# Designing a minibinder against TraK

Our target is the conjugal transfer protein TraK from Burkholderiaceae, and the sequence we use may represent a single domain of it.

Target sequence: MKSLSERIAERALRQSIGRNARNRAAFLLVRTEVQAAIDDGHSLMSIWEALAEEGHICYGYQAFRRYANELTRKPQVFP

The site is a helical surface, and we approach it with a three-helix minibinder of 76 residues.

Starting binder: MKKSKKELEKEKKYEERAKITDEMTEKAKKFIKENNKSIPELALELYLKYQKEMSKYFSAEEIADFFYEVVEKYKN

In silico complex, binder last:
């Protein structure tokens, strides 16, 4: 019999495939707006909070941050 | 605009969690490079390898989502 820890991991990983796909698709629907907000100088936290409150995304900040880092360009800022 | 002290504390908390996942991403990348296995096998092995440390900060759902995404991104 596999350990409880291993059974928990296997169940969570089976479930994450669909969840990750849905969450990523939701981000792609708003990616252009996210990019524009980044270009305007808003923090990722502020952007995530706004989109989550408006119901456009339903996942946590850490996932949002990963998608934003992967799928948007960061502005270049000189002092 | 209304950036309260409470909002700043929340942002700091999330940034600390982000630092942990950034560090774990680098560990996962090395593991993926060193182990030529399928995406599900790598995600499971990474989950089991690091879940004790990560569970201090993240739920099982969050850990699974994180490792599956990192493996998908960096496998190949």
């Amino acid at each position: 019999m596999k350990s409880l820890s291993e059974r928990i991991a296997e169940r969570a990983l089976r479930q994450s495939i669909g969840r990750n796909a849905r969450n990523r698709a939701a981000f792609l629907l708003v990616r252009t707006e996210v990019q524009a907000a980044i270009d305007d100088g808003h923090s990722l936290m502020s952007i995530w909070e706004a989109l989550a409150e408006e119901g456009h995304i339903c996942y946590g900040y850490q996932a949002f941050r990963r998608y934003a880092n992967e799928l948007t360009r960061k502005p270049q800022v000189f002092p | 605009m209304k950036k309260s002290k409470k909002e700043l504390e929340k942002e700091k908390k999330y940034e600390e969690r982000a630092k942990i996942t950034d560090e774990m991403t680098e560990k996962a990348k090395k593991f993926i490079k060193e182990n030529n296995k399928s995406i599900p096998e790598l995600a499971l092995e990474l989950y089991l390898k690091y879940q004790k440390e990560m569970s201090k900060y993240f739920s099982a759902e969050e850990i699974a989502d994180f490792f599956y995404e990192v493996v998908e991104k960096y496998k190949n």

One part of the target's site offers nonpolar side chains, Ala9, Ala12, Leu13 and Ile17, followed by the polar Arg19 and Asn20. Another includes Met45, Trp48, Tyr61 and Gln62, along with the positively charged Arg65 and Arg66.

Each candidate makes a substitution in the best binder so far, the incumbent, and is compared with it. All the structures and outcomes we discuss are computed predictions, not measurements.

## 1. Tyr57Leu

We try Tyr57Leu, and predicted binding holds about steady. This position lies in the binder's second helix, where neither tyrosine nor leucine keeps a consistent contact with TraK. That probably explains why the ring can go at little cost. The starting design remains the incumbent.

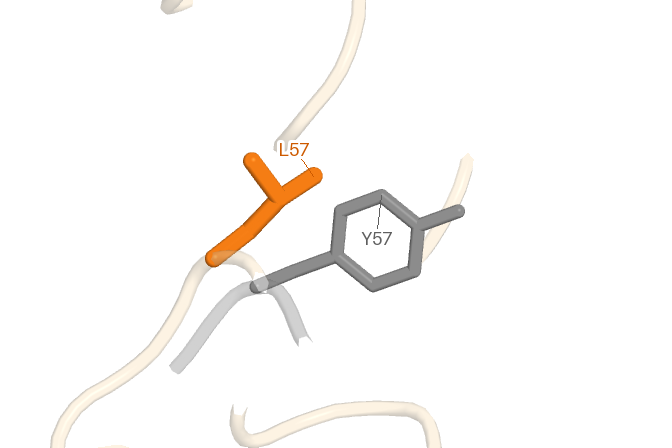
Binder substitution Tyr57Leu, with the old side chain gray and the new one orange; target residues, blue in close-ups, are too distant to appear here. Dashes in these pictures mark polar contacts in a single prediction; some don't hold up in repeat predictions, and the text doesn't count them.

## 2. Asp65Gln

In the model, Asp65Gln seems highly unfavorable to binding. The aspartate, on the third helix, forms a salt bridge with target Arg19 and rests against target Asn20, with which it shares a backbone hydrogen bond. With glutamine, the binder cannot be placed reliably. Glutamine is longer and neutral, so lost charge pairing and a poorer fit are both plausible causes.

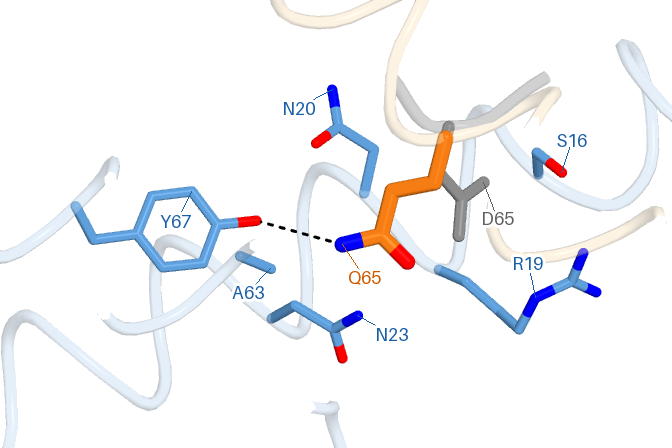
Asp65Gln, with target residues including Ser16, Arg19 and Asn20.

## 3. Tyr68Ile

The prediction for Tyr68Ile is impaired binding. This third-helix tyrosine lies against target Leu13 and Ile17. Isoleucine reaches both, and target Asn20 as well. Meanwhile, binder Asp65 trades its packing against Asn20 for a backbone hydrogen bond to target Ser16, and binder Tyr14 picks up target Trp48. These contacts give no clear explanation, though a broad ring may cover the nonpolar patch better.

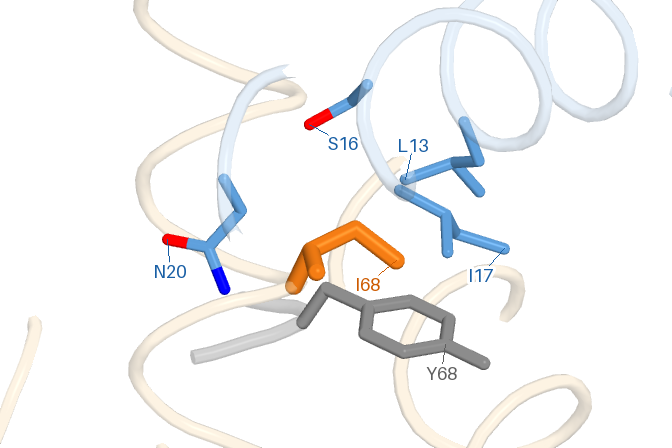
Tyr68Ile, with target Leu13, Ser16, Ile17 and Asn20.

## 4. Asp22Glu

We try Asp22Glu, and modelled binding drops sharply. From the first helix, aspartate makes a salt bridge with target Arg65. Glutamate keeps the negative charge, yet gives no trustworthy arrangement of the complex. The side chains differ by just a methylene group, which suggests that the exact placement of the charge matters here.

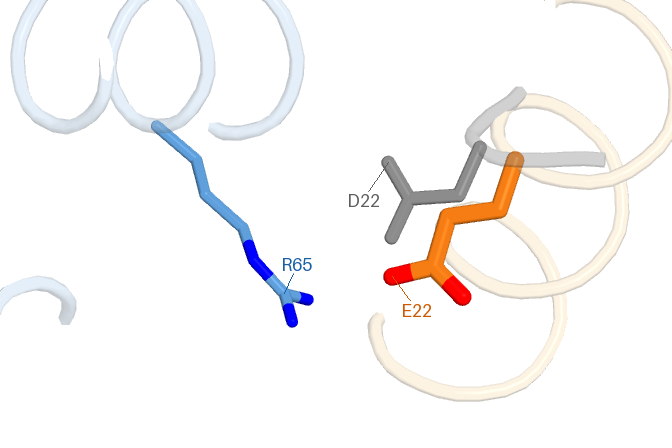
Asp22Glu, shown with target Arg65.

## 5. Ala60Pro

Ala60Pro appears largely inconsequential for computed binding. Both residues only graze target Ala12. Proline often disrupts helices, but this position is near the start of the binder's third helix, where its restricted backbone is generally easier to accommodate. We keep the incumbent.

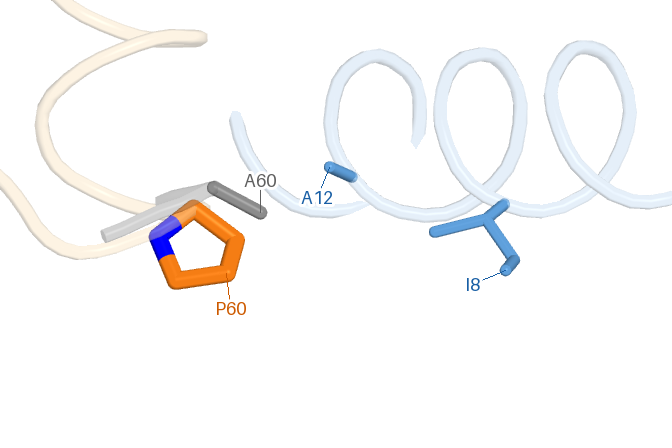
Ala60Pro, with target Ile8 and Ala12.

## 6. Asp65Trp

For Asp65Trp, the model reports severely impaired binding. We give up the aspartate that engages target Arg19 and Asn20, and no dependable bound structure emerges. Tryptophan, like glutamine, is uncharged and larger than aspartate, so both results point toward a preference for a small acid at this polar spot.

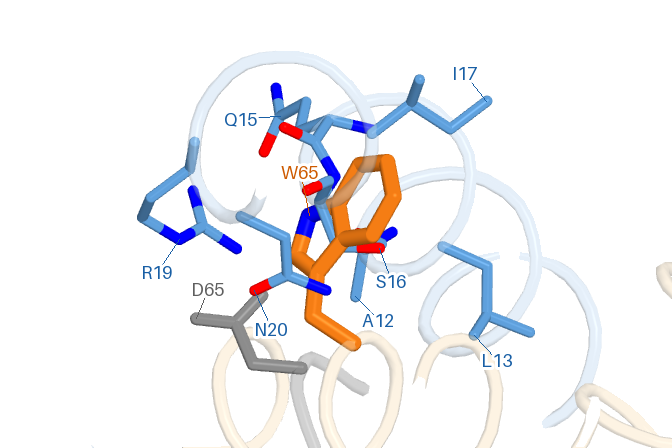
Asp65Trp laid onto the earlier design's pose, with target residues including Ser16, Arg19 and Asn20.

## 7. Lys73Asp

With Lys73Asp, predicted binding falls. The lysine, late in the third helix, lies against target Glu70. Aspartate brings a negative charge close to that negative glutamate, and repulsion between them is the likely penalty.

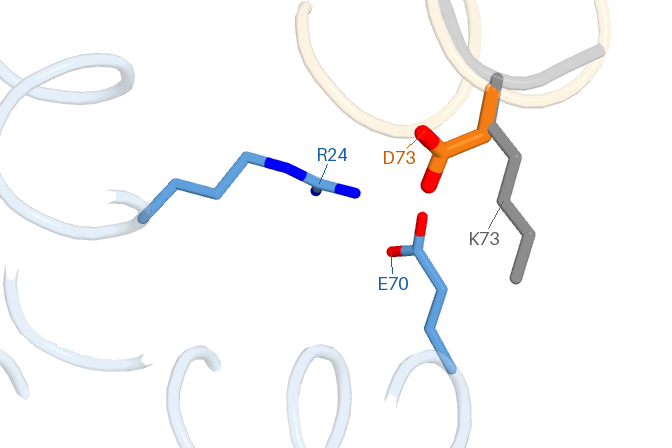
Lys73Asp, with target Arg24 and Glu70.

## 8. Phe66Trp

Placed in the incumbent, Phe66Trp looks very unfavorable to modelled binding. The third-helix phenylalanine sits against target Arg66, and aromatic rings are common partners for arginine. Tryptophan is also aromatic, but leaves the binder's placement uncertain. Perhaps its larger double ring does not fit the available space.

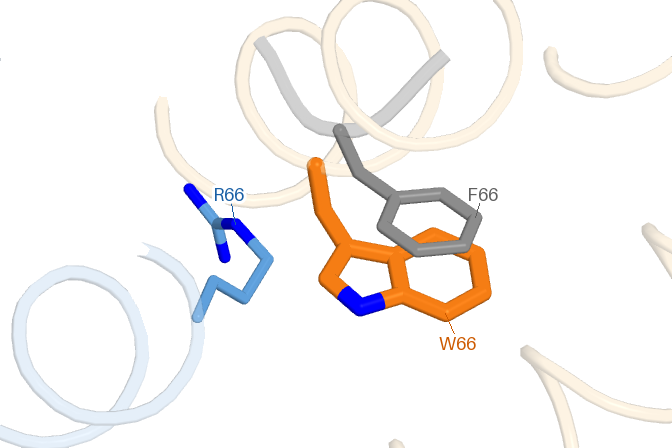
Phe66Trp, shown with target Arg66.

## 9. Phe58Thr

The computed result for Phe58Thr is weaker binding. Phenylalanine reaches target Gln62 from the loop between the binder's second and third helices. Threonine makes no lasting target contact, and binder Arg17 loses its packing against Gln62 too. The ring may therefore help organize its surroundings.

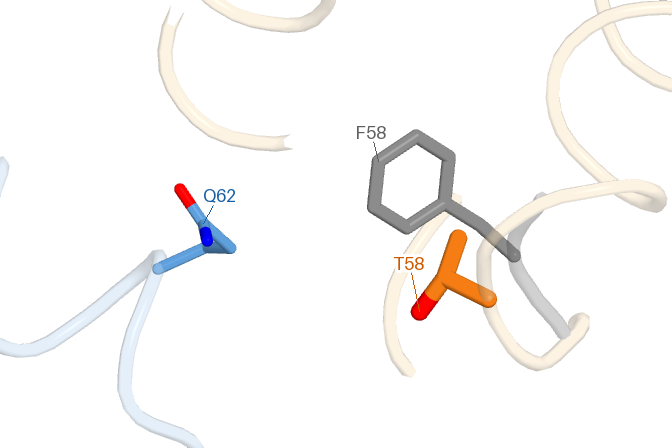
Phe58Thr, shown with target Gln62.

## 10. Tyr47Trp

We try Tyr47Trp, and binding drops in the prediction. On the second helix, tyrosine spans target Ala9 and Leu13, whereas tryptophan retains only Ala9. The bigger ring presumably sits differently, at the expense of nonpolar contact with the leucine.

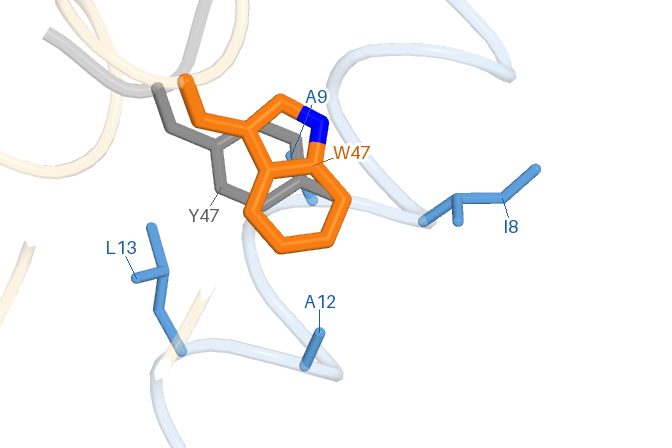
Tyr47Trp, with target Ile8, Ala9, Ala12 and Leu13.

## 11. Ala60Val

Ala60Val seems favorable to binding, according to the model. Like alanine and proline at this end of the third helix, valine only brushes target Ala12, so the contacts do not explain the gain. We carry Val60 forward in a new incumbent.

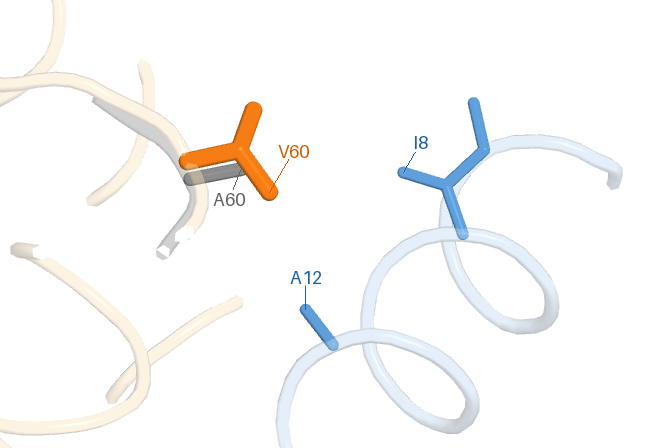
Ala60Val, with target Ile8 and Ala12.

## 12. Tyr14Phe

For Tyr14Phe, the model returns impaired binding. In the incumbent, this first-helix tyrosine nestles against target Met45, Trp48 and Tyr61, with a backbone hydrogen bond to target Gln62. Phenylalanine preserves all of that. The missing hydroxyl apparently contributes something, although the contacts do not tell us what.

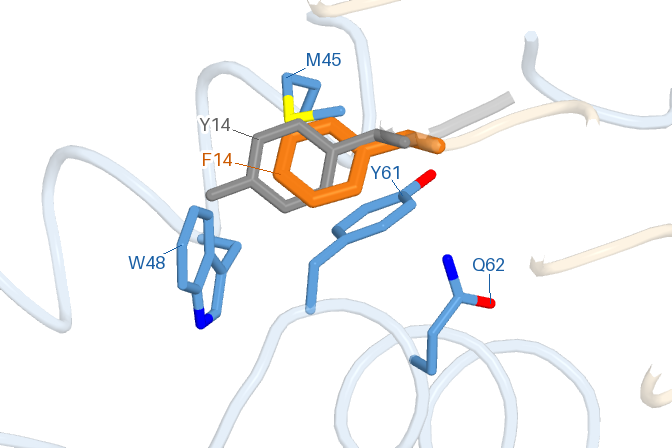
Tyr14Phe, with target Met45, Trp48, Tyr61 and Gln62.

## 13. Ala18His

We try Ala18His, and computed binding falls steeply. The small first-helix alanine tucks against target Arg65. With histidine, the prediction settles on no convincing complex. One reasonable inference is that a ring is too bulky where the two proteins approach closely.

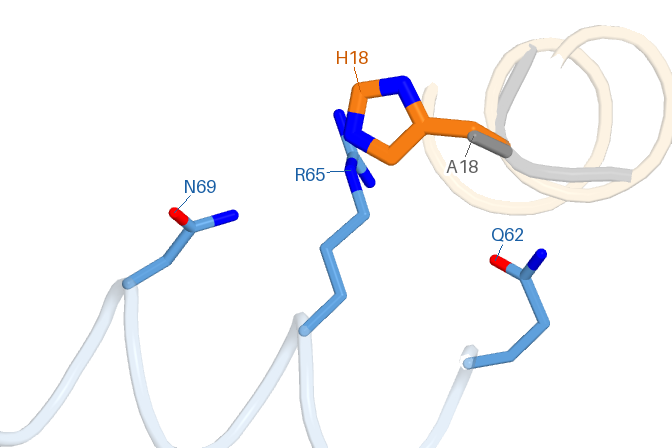
Ala18His laid onto the earlier design's pose, with target Gln62, Arg65 and Asn69.

## 14. Phe58Ile

Phe58Ile appears unfavorable to predicted binding. In this incumbent, the loop phenylalanine only skims target Gln62, and isoleucine has no persistent target contact. Since threonine also fares worse, the ring's reach or its support of the loop may matter. Being nonpolar does not seem to be enough.

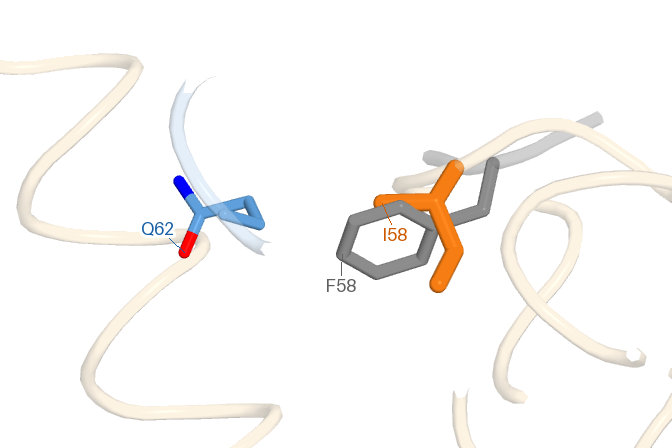
Phe58Ile, shown with target Gln62.

## 15. Ala18Ser

The model's answer for Ala18Ser is improved binding. Serine keeps alanine's contact with target Arg65 and adds hydrogen bonding to target Gln62, involving both backbone and side chain. Its hydroxyl probably supplies a polar partner while staying small enough to fit. Ser18 joins Val60 in the incumbent.

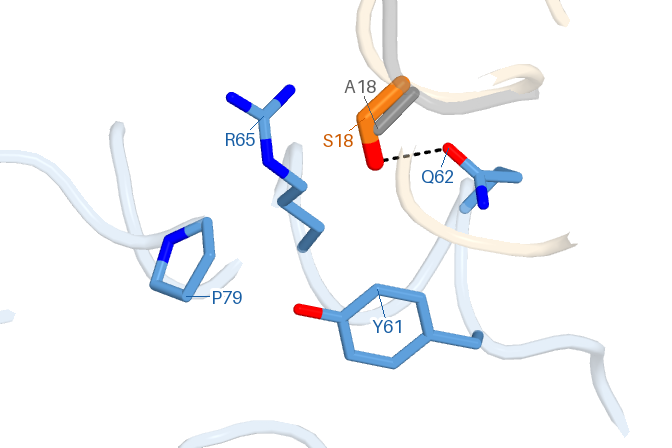
Ala18Ser, with target residues including Tyr61, Gln62 and Arg65.

## 16. Ala43Ile

With Ala43Ile, modelled binding declines. Either residue meets target Leu13 from the second helix, but the third helix's contacts change. Binder Tyr68 loses Leu13, and binder Asp65 loses its backbone hydrogen bond to target Asn20 while gaining a hydrogen bond to target Ser16. The extra bulk may shift the neighboring fit, and we keep alanine.

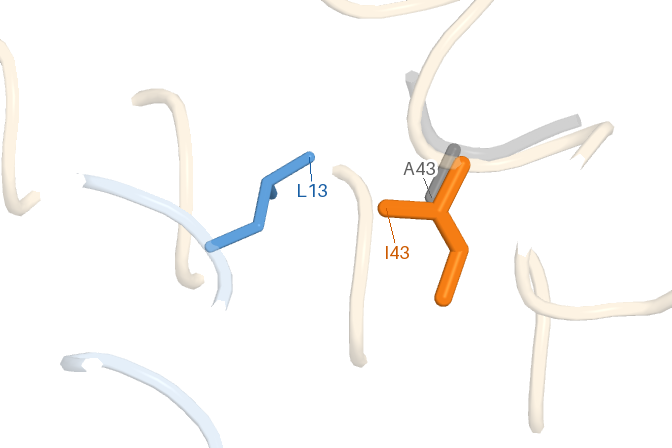
Ala43Ile, shown with target Leu13.

## 17. Thr21Glu

In the incumbent, Thr21Glu seems favorable to computed binding. The first-helix threonine scarcely reaches target Gln62 and Arg65. Glutamate settles against Gln62 and forms a salt bridge with target Arg66, so its length and charge appear to suit this positive patch.

Binder Asp65 again loses its backbone hydrogen bond to target Asn20, and binder Tyr68 again loses target Leu13. The new contacts presumably outweigh any cost, and we carry Glu21 forward with Ser18 and Val60.

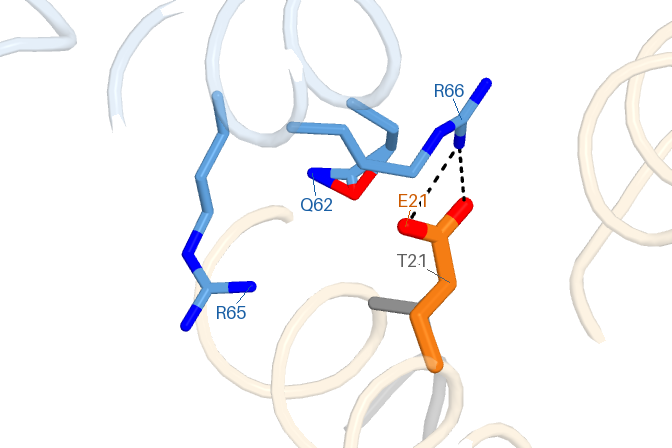
Thr21Glu, with target Gln62, Arg65 and Arg66.

## 18. Tyr47Phe

The prediction for Tyr47Phe is essentially unaltered binding. Phenylalanine keeps tyrosine's contacts with target Ala9 and Leu13, while binder Asp65 exchanges packing against target Asn20 for a backbone hydrogen bond to target Ser16. Taken with the tryptophan result, this suggests that ring shape matters more here than the hydroxyl. The incumbent keeps its tyrosine.

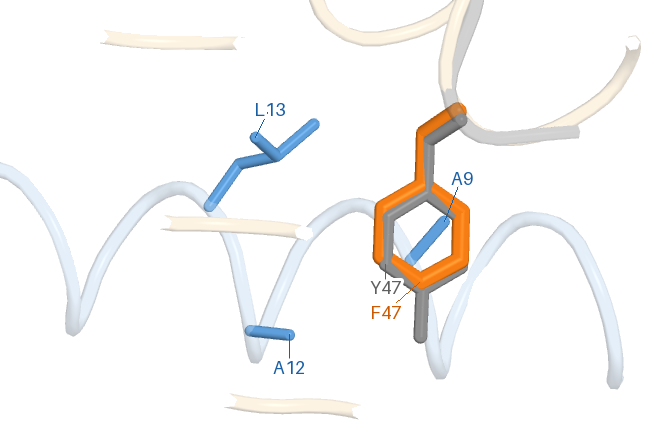
Tyr47Phe, with target Ala9, Ala12 and Leu13.

## 19. Ser18His

We try Ser18His, and predicted binding plunges. Histidine still meets target Arg65 and also reaches target Tyr61, but serine's hydrogen bond to target Gln62 disappears. Binder Tyr14 loses its backbone hydrogen bond to that same glutamine, and binder Asp65 no longer rests on target Asn20. Histidine fares badly against both alanine and serine, which is consistent with limited room at this position.

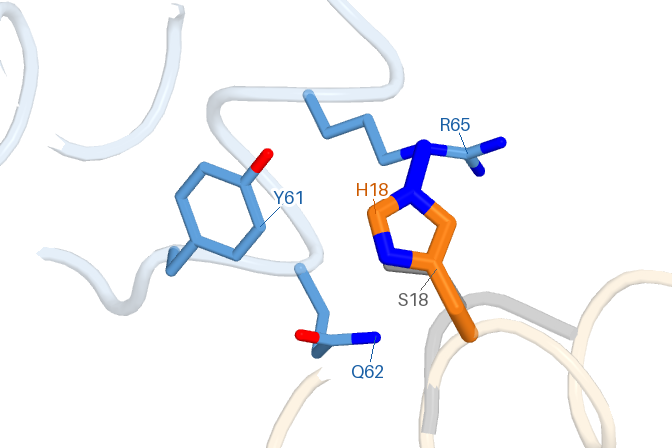
Ser18His, with target Tyr61, Gln62 and Arg65.

## The resulting design

The best design overall is Ala18Ser+Thr21Glu+Ala60Val. Its predicted binding is far better than that of the starting design, and its interface is modelled with confidence.

Final binder: MKKSKKELEKEKKYEERSKIEDEMTEKAKKFIKENNKSIPELALELYLKYQKEMSKYFSVEEIADFFYEVVEKYKN

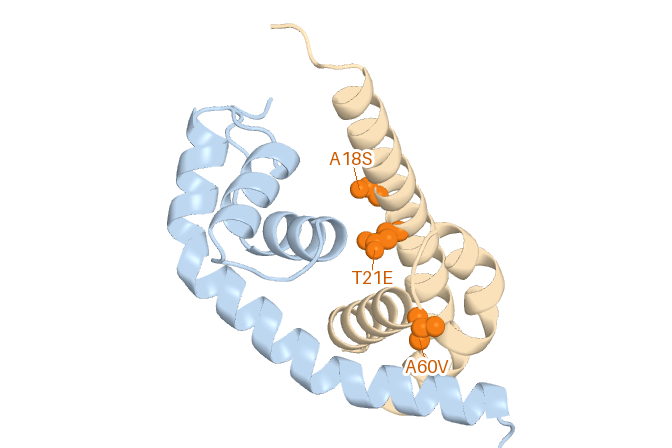
The whole final complex, with TraK pale blue, the binder pale orange, and the side chains of Ala18Ser+Thr21Glu+Ala60Val as orange spheres.

## What TraK wants from a binder

Along the binder's first helix, the predictions favor tyrosine at 14, against target Met45, Trp48 and Tyr61, and a small hydrogen-bonding serine at 18 for target Gln62. They also favor acids facing the target's arginines: glutamate at 21 for Arg66, and the shorter aspartate at 22 for Arg65.

On the second helix, they favor a small alanine at 43 and either tyrosine or phenylalanine at 47, over the nonpolar patch around target Leu13. In the loop and third helix, they favor phenylalanine at 58 and 66, tyrosine at 68, and aspartate at 65 to pair with target Arg19. Valine is preferred at 60, for reasons that remain unclear. Binder Lys10, Arg17, Leu44, Leu48, Glu61, Ala64 and Glu69 also belong to the modelled interface, but no candidate tests them.

The predictions argue against large side chains at binder positions 18 and 43, tryptophan at 47 or 66, a larger neutral residue at 65, and a negative charge at 73 beside target Glu70. They also caution against assuming that a similar residue will do, since lengthening the binder's Asp22 or removing the hydroxyl from its Tyr14 is enough to weaken computed binding.